Target, an HTH hxlR-type domain-containing protein: MKHYTCGLDAAIDVIDGKWKVLILWALGEAPRRFGETRRLLPGVSEKVLAQQLRELEADGIVHREVYDVVPPKVEYSLTGRGHELNAALAPLGAWGKERIATLEAENAEKTKNAENPQSEATEAQEAPAPAA

Starting nanobody, numbered sequentially along its chain: EVQVVESGGGLVQPGGSLRLSCAASGFSSSGWAILYAWYRQAPGNQHERVAIIDVIGVTDYRDSVKGRFTISRDNAKNTGYLQMNSLKSEDTAVYYCATGDVDFDDSGEENSYWGQGTQVTVSS

All structures and binding effects described here were computed, not measured.

## Mutant 1: positions 30 and 107

Tyrosine in place of the binder's Ser30, with tryptophan in place of Ser107, was predicted to be severely damaging. In the starting design, Ser30 in CDR1 only grazed target Glu46, and Ser107 in CDR3 had no lasting contact. The mutant could not be placed reliably on the target, and the old contacts did not explain so large a loss. The starting design remained the parent sequence.

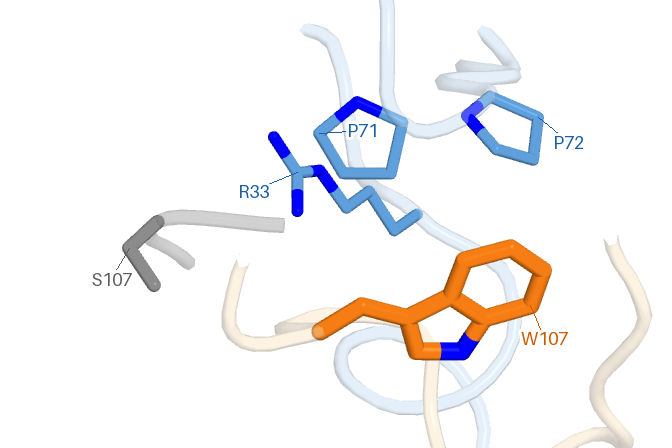
Tryptophan in place of Ser107, overlaid on the parent's pose, with the old side chain gray, the new one orange and target Arg33, Pro71 and Pro72 blue. In every panel, a dashed line is a polar contact in that particular model; the text goes by what most predictions agree on, which may be fewer bonds.

## Mutant 2: positions 56 and 58

Valine in place of Ile56 and tyrosine in place of Val58, both in CDR2, were predicted to weaken binding. Ile56 had rested against the target's helical Ala50, Leu53, Arg54 and Glu57 and strand residues Arg64 and Tyr76, while Val58 lay on target Arg64. No dependable pose emerged, but shortening one side chain while enlarging the other may have spoiled the fit.

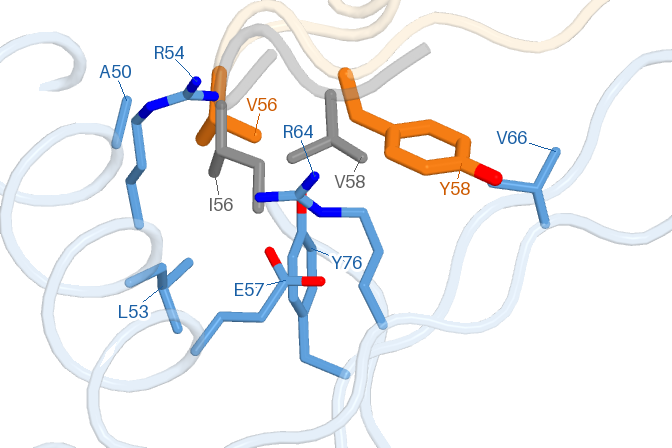
Valine in place of Ile56 and tyrosine in place of Val58, near target Ala50, Leu53, Arg54, Arg64 and Tyr76.

## Mutant 3: positions 58, 106 and 109

This mutant combined aspartate in place of Val58, proline in place of Asp106 and aspartate in place of Glu109, and was predicted to be damaging. In CDR3, Asp106 had sat near the like-charged target Glu36, and Glu109 had skimmed target Arg33 and Pro71. Any benefit from easing that repulsion, or offering target Arg64 another carboxylate, was apparently outweighed. The pose was too uncertain to show why.

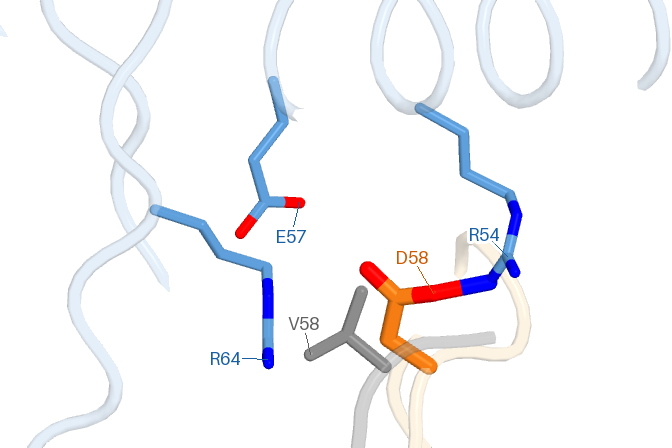
Aspartate in place of Val58, beside target Arg54, Glu57 and Arg64.

## Mutant 4: positions 54 and 102

With methionine in place of Asp54 and tryptophan in place of Val102, binding was predicted to weaken greatly. Asp54 in CDR2 had formed a salt bridge with target Arg64 and a hydrogen bond to target Tyr76, and Val102 in CDR3 had leaned on target Phe34. Methionine cannot supply that charge, and tryptophan may have been too bulky, though no trustworthy pose supported either explanation.

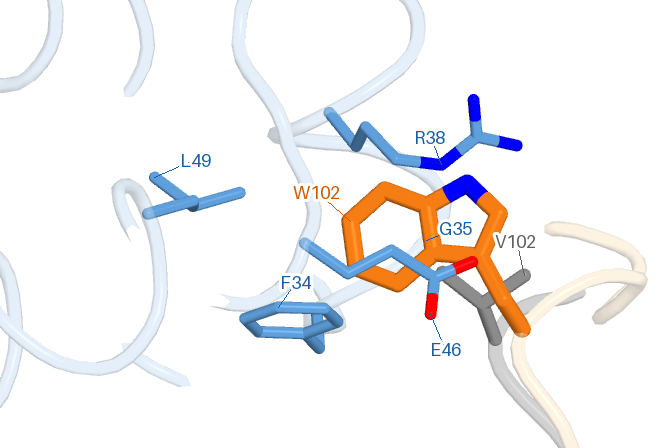
Tryptophan in place of Val102, overlaid on the parent's pose near target Phe34, Gly35, Arg38 and Glu46.

## Mutant 5: positions 57, 60 and 102

Isoleucine in place of Gly57, tyrosine in place of Asp60 and tyrosine in place of Val102 were together predicted to be damaging. In CDR2, Gly57 had brushed target Arg54, and Asp60 had paired with target Arg64. The new contacts were unresolved, leaving a lost salt bridge, a stiffer loop and crowding near target Phe34 as possible causes.

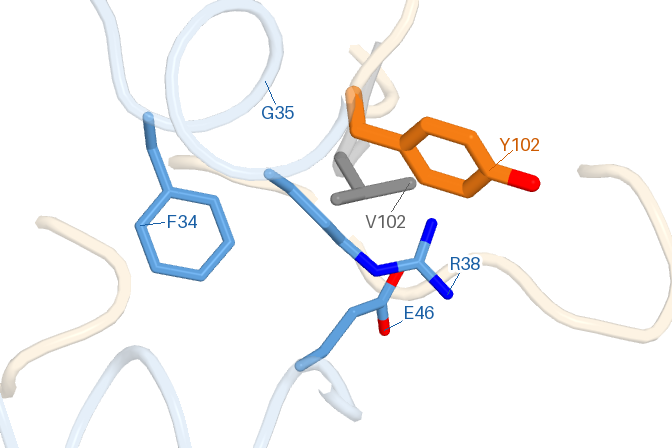
Tyrosine in place of Val102, with target Phe34, Gly35, Arg38 and Glu46.

## Mutant 6: positions 32, 60 and 112

Here the mutations were threonine in place of Trp32, tryptophan in place of Asp60 and phenylalanine in place of Ser112. They were predicted to weaken binding. Trp32 in CDR1 had lain against target Glu46 and hydrogen-bonded to it, while Ser112 in CDR3 met target Pro71. Losing the Asp60 salt bridge may again have mattered, but the mutations came together and gave no clear binding geometry.

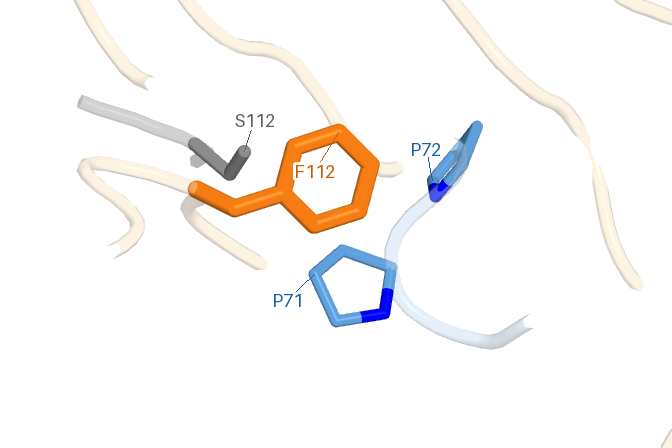
Phenylalanine in place of Ser112, next to target Pro71 and Pro72.

## Mutant 7: positions 56, 105 and 112

Glutamine in place of Ile56, glutamine in place of Asp105 and valine in place of Ser112 were predicted to be damaging, so the parent sequence was still the starting design. Asp105 in CDR3 had scarcely reached target Arg39. A polar amide at position 56 plausibly suited the nonpolar target Ala50 and Leu53 less well than isoleucine, although the complex was too uncertain to check.

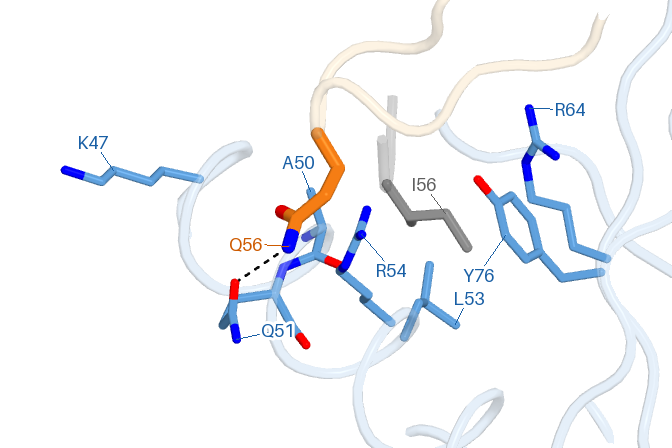
Glutamine in place of Ile56, among target Ala50, Leu53, Arg54 and Tyr76.

## Mutant 8: positions 30, 58 and 105

Threonine in place of Ser30, leucine in place of Val58 and glutamate in place of Asp105 were predicted to strengthen binding. Position 58 lost its backbone hydrogen bond to target Arg64, but the longer leucine spread across target Arg54, Glu57 and Arg64, whose side chains offer nonpolar stems beneath their charged tips. Glu105 now rested on target Arg33, while Thr30 stayed marginal. This mutant became the parent sequence.

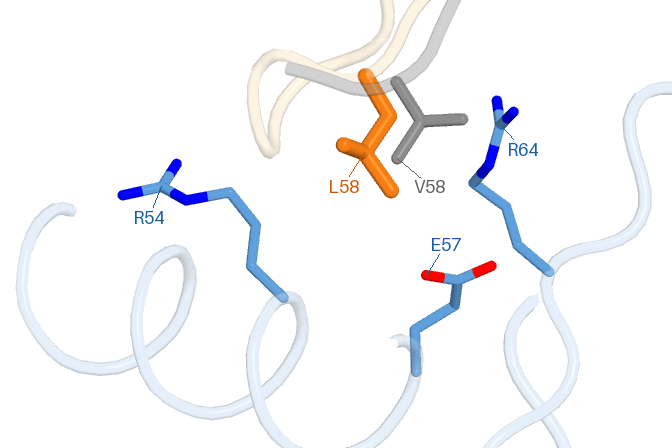
Leucine in place of Val58, with target Arg54, Glu57 and Arg64.

## Mutant 9: positions 30 and 58

Restoring serine in place of Thr30 and valine in place of Leu58 was predicted to be damaging. Valine regained the backbone hydrogen bond and still touched target Glu57 and Arg64, but fell short of target Arg54. Position 30 only grazed target Glu46 either way, making the shorter reach at 58 the likelier cause.

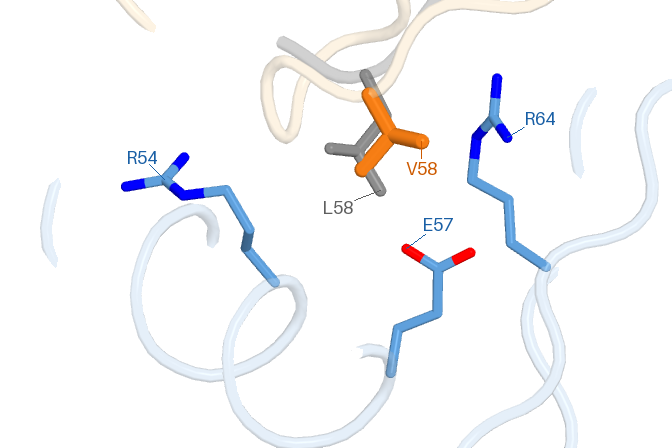
Valine in place of Leu58, beside target Arg54, Glu57 and Arg64.

## Mutant 10: positions 30, 58 and 104

Serine in place of Thr30 and valine in place of Leu58, now joined by glycine in place of Phe104, were predicted to weaken binding. Val58 contacted only target Arg64. Ser30 lost a faint contact with target Glu46, and Gly104 in CDR3 lost an equally faint one with target Pro71.

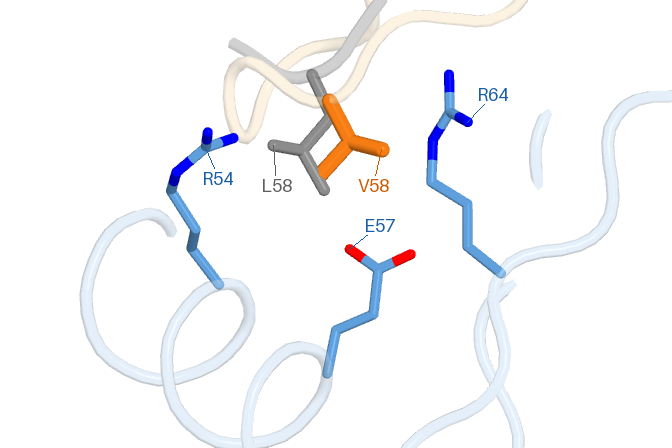
Valine in place of Leu58, shown with target Arg54, Glu57 and Arg64.

## Mutant 11: positions 30 and 104

Serine in place of Thr30 with glycine in place of Phe104 was predicted to be tolerated, leaving binding about unchanged. Neither new residue held a steady contact, but neither old one had offered much. Because this mutant differed from the previous one only in keeping Leu58, the comparison pointed to valine as the earlier problem. The parent sequence was retained.

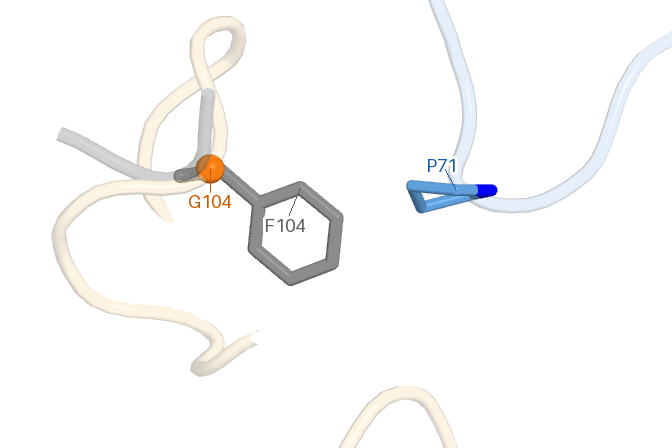
Glycine in place of Phe104, near target Pro71.

## Mutant 12: positions 30 and 55

Pairing serine in place of Thr30 with phenylalanine in place of Val55 was predicted to be advantageous. Position 55 in CDR2 lay against target Phe34 before and after, and an aromatic ring probably covered that partner more fully. The backbone of binder Ala33 also gained a hydrogen bond to target Glu46. Ser30 made no lasting contact, so Phe55 was the likelier contributor, though it was not introduced alone. Both mutations entered the parent sequence.

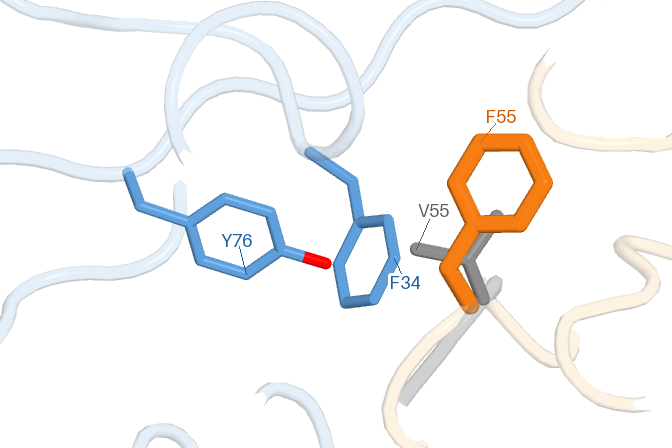
Phenylalanine in place of Val55, with target Phe34 and Tyr76.

## Mutant 13: position 100

Valine in place of Gly100, in CDR3, was predicted to strengthen binding. Glycine had made no stable contact, whereas valine settled against target Pro72, presumably filling space beside its nonpolar ring. The gain came despite lost packing between binder Tyr39 and target Val69, and between binder Val102 and target Glu46. Val100 was carried forward into the parent sequence.

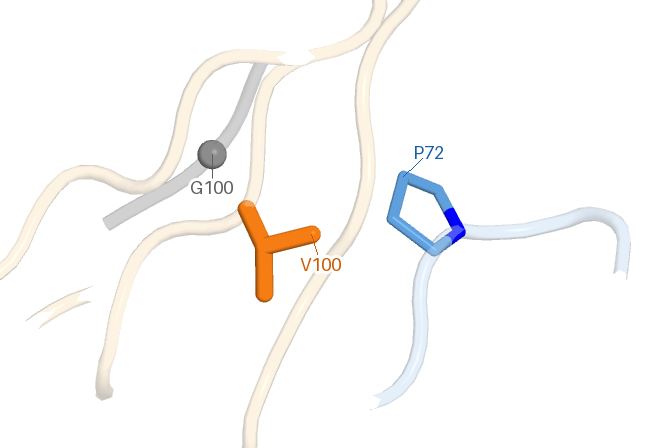
Valine in place of Gly100, beside target Pro72.

## Mutant 14: positions 37 and 56

Valine in place of Ala37, together with valine in place of Ile56, was predicted to be highly damaging. Val37 in CDR1 still met target Pro72, but binder Tyr39 and Ala98 no longer did, suggesting that the added bulk held the proline away. Val56 kept isoleucine's packing partners yet lost the backbone hydrogen bond to target Arg54. Either mutation, or both, could have been responsible.

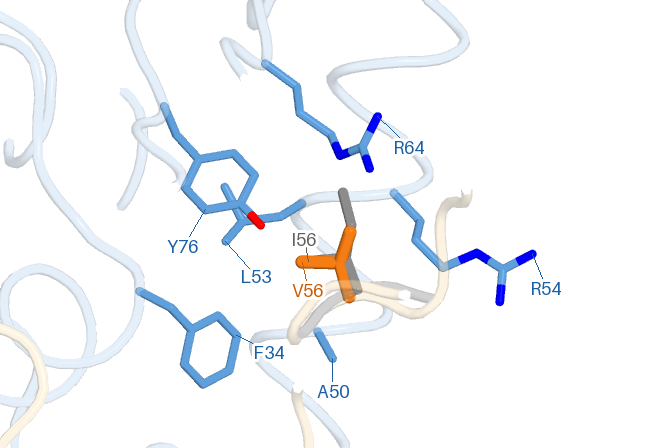
Valine in place of Ile56, among target Phe34, Ala50, Leu53, Arg54 and Tyr76.

## Mutant 15: position 58

On its own, valine in place of Leu58 was predicted to weaken binding sharply. The shorter side chain kept target Arg64 but gave up Arg54 and Glu57 on the target's helix. Every modelled valine here had failed to pack against that Arg54, which supported the inference that leucine's value lay in spanning helix and strand.

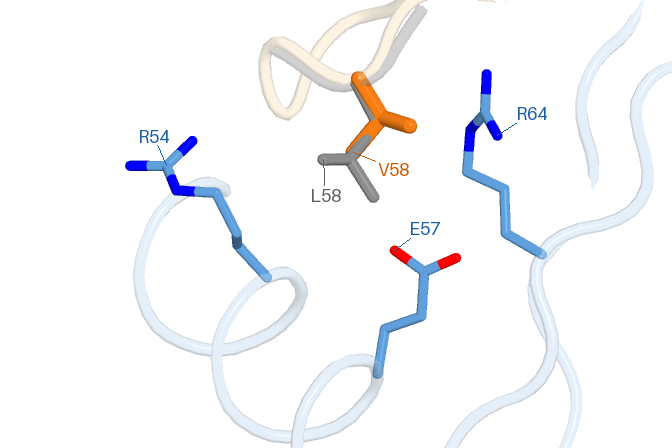
Valine in place of Leu58, near target Arg54, Glu57 and Arg64.

## Mutant 16: position 55

Glycine in place of Phe55 was predicted to be severely damaging, and was not kept. Packing against target Phe34 vanished, leaving only glancing contact with target Ala50 and Tyr76. New backbone hydrogen bonds, from binder Val102 to target Gly35 and binder Asp103 to target Arg39, did not compensate. The lost ring was the probable cause, perhaps compounded by a looser CDR2.

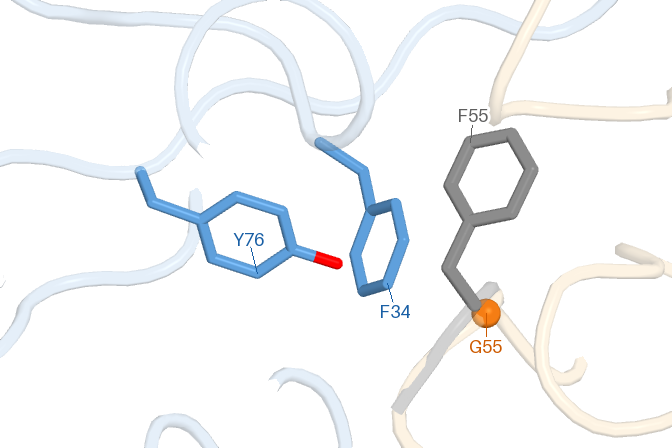
Glycine in place of Phe55, with target Phe34 and Tyr76.

## What the predictions favor

The best design was mutant 13: EVQVVESGGGLVQPGGSLRLSCAASGFSSSGWAILYAWYRQAPGNQHERVAIIDFIGLTDYRDSVKGRFTISRDNAKNTGYLQMNSLKSEDTAVYYCATVDVDFEDSGEENSYWGQGTQVTVSS

It differed from the start by Phe55, Leu58, Val100 and Glu105, and was predicted to bind far better, with moderate confidence in the modelled interface. The contribution of Glu105 was never isolated.

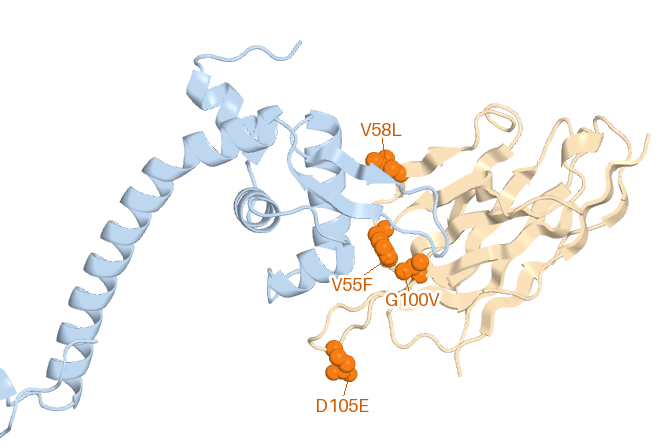
The final complex, with the target pale blue, the binder pale orange and side chains that differ from the start as orange spheres.

The predictions favor a CDR2 with well-sized hydrophobic side chains: an aromatic ring at 55 against target Phe34, isoleucine at 56 against target Ala50, Leu53 and Tyr76, and leucine at 58 across target Arg54, Glu57 and Arg64. They also favor keeping binder Asp54 and Asp60 as salt-bridge partners for target Arg64, although these two and Ile56 were only changed alongside other positions.

Around target Pro72, they favor close nonpolar packing, with binder Val100 joining Leu35, Ala37, Tyr39 and Ala98. Serine and threonine appeared interchangeable at binder position 30.

The clearest things to avoid in the binder are valine at 58 and glycine at 55. Combined mutations also argue, less firmly, against a shorter or polar residue at 56, removing either CDR2 aspartate, enlarging Ala37, and placing large aromatics at 30, 102, 107 or 112.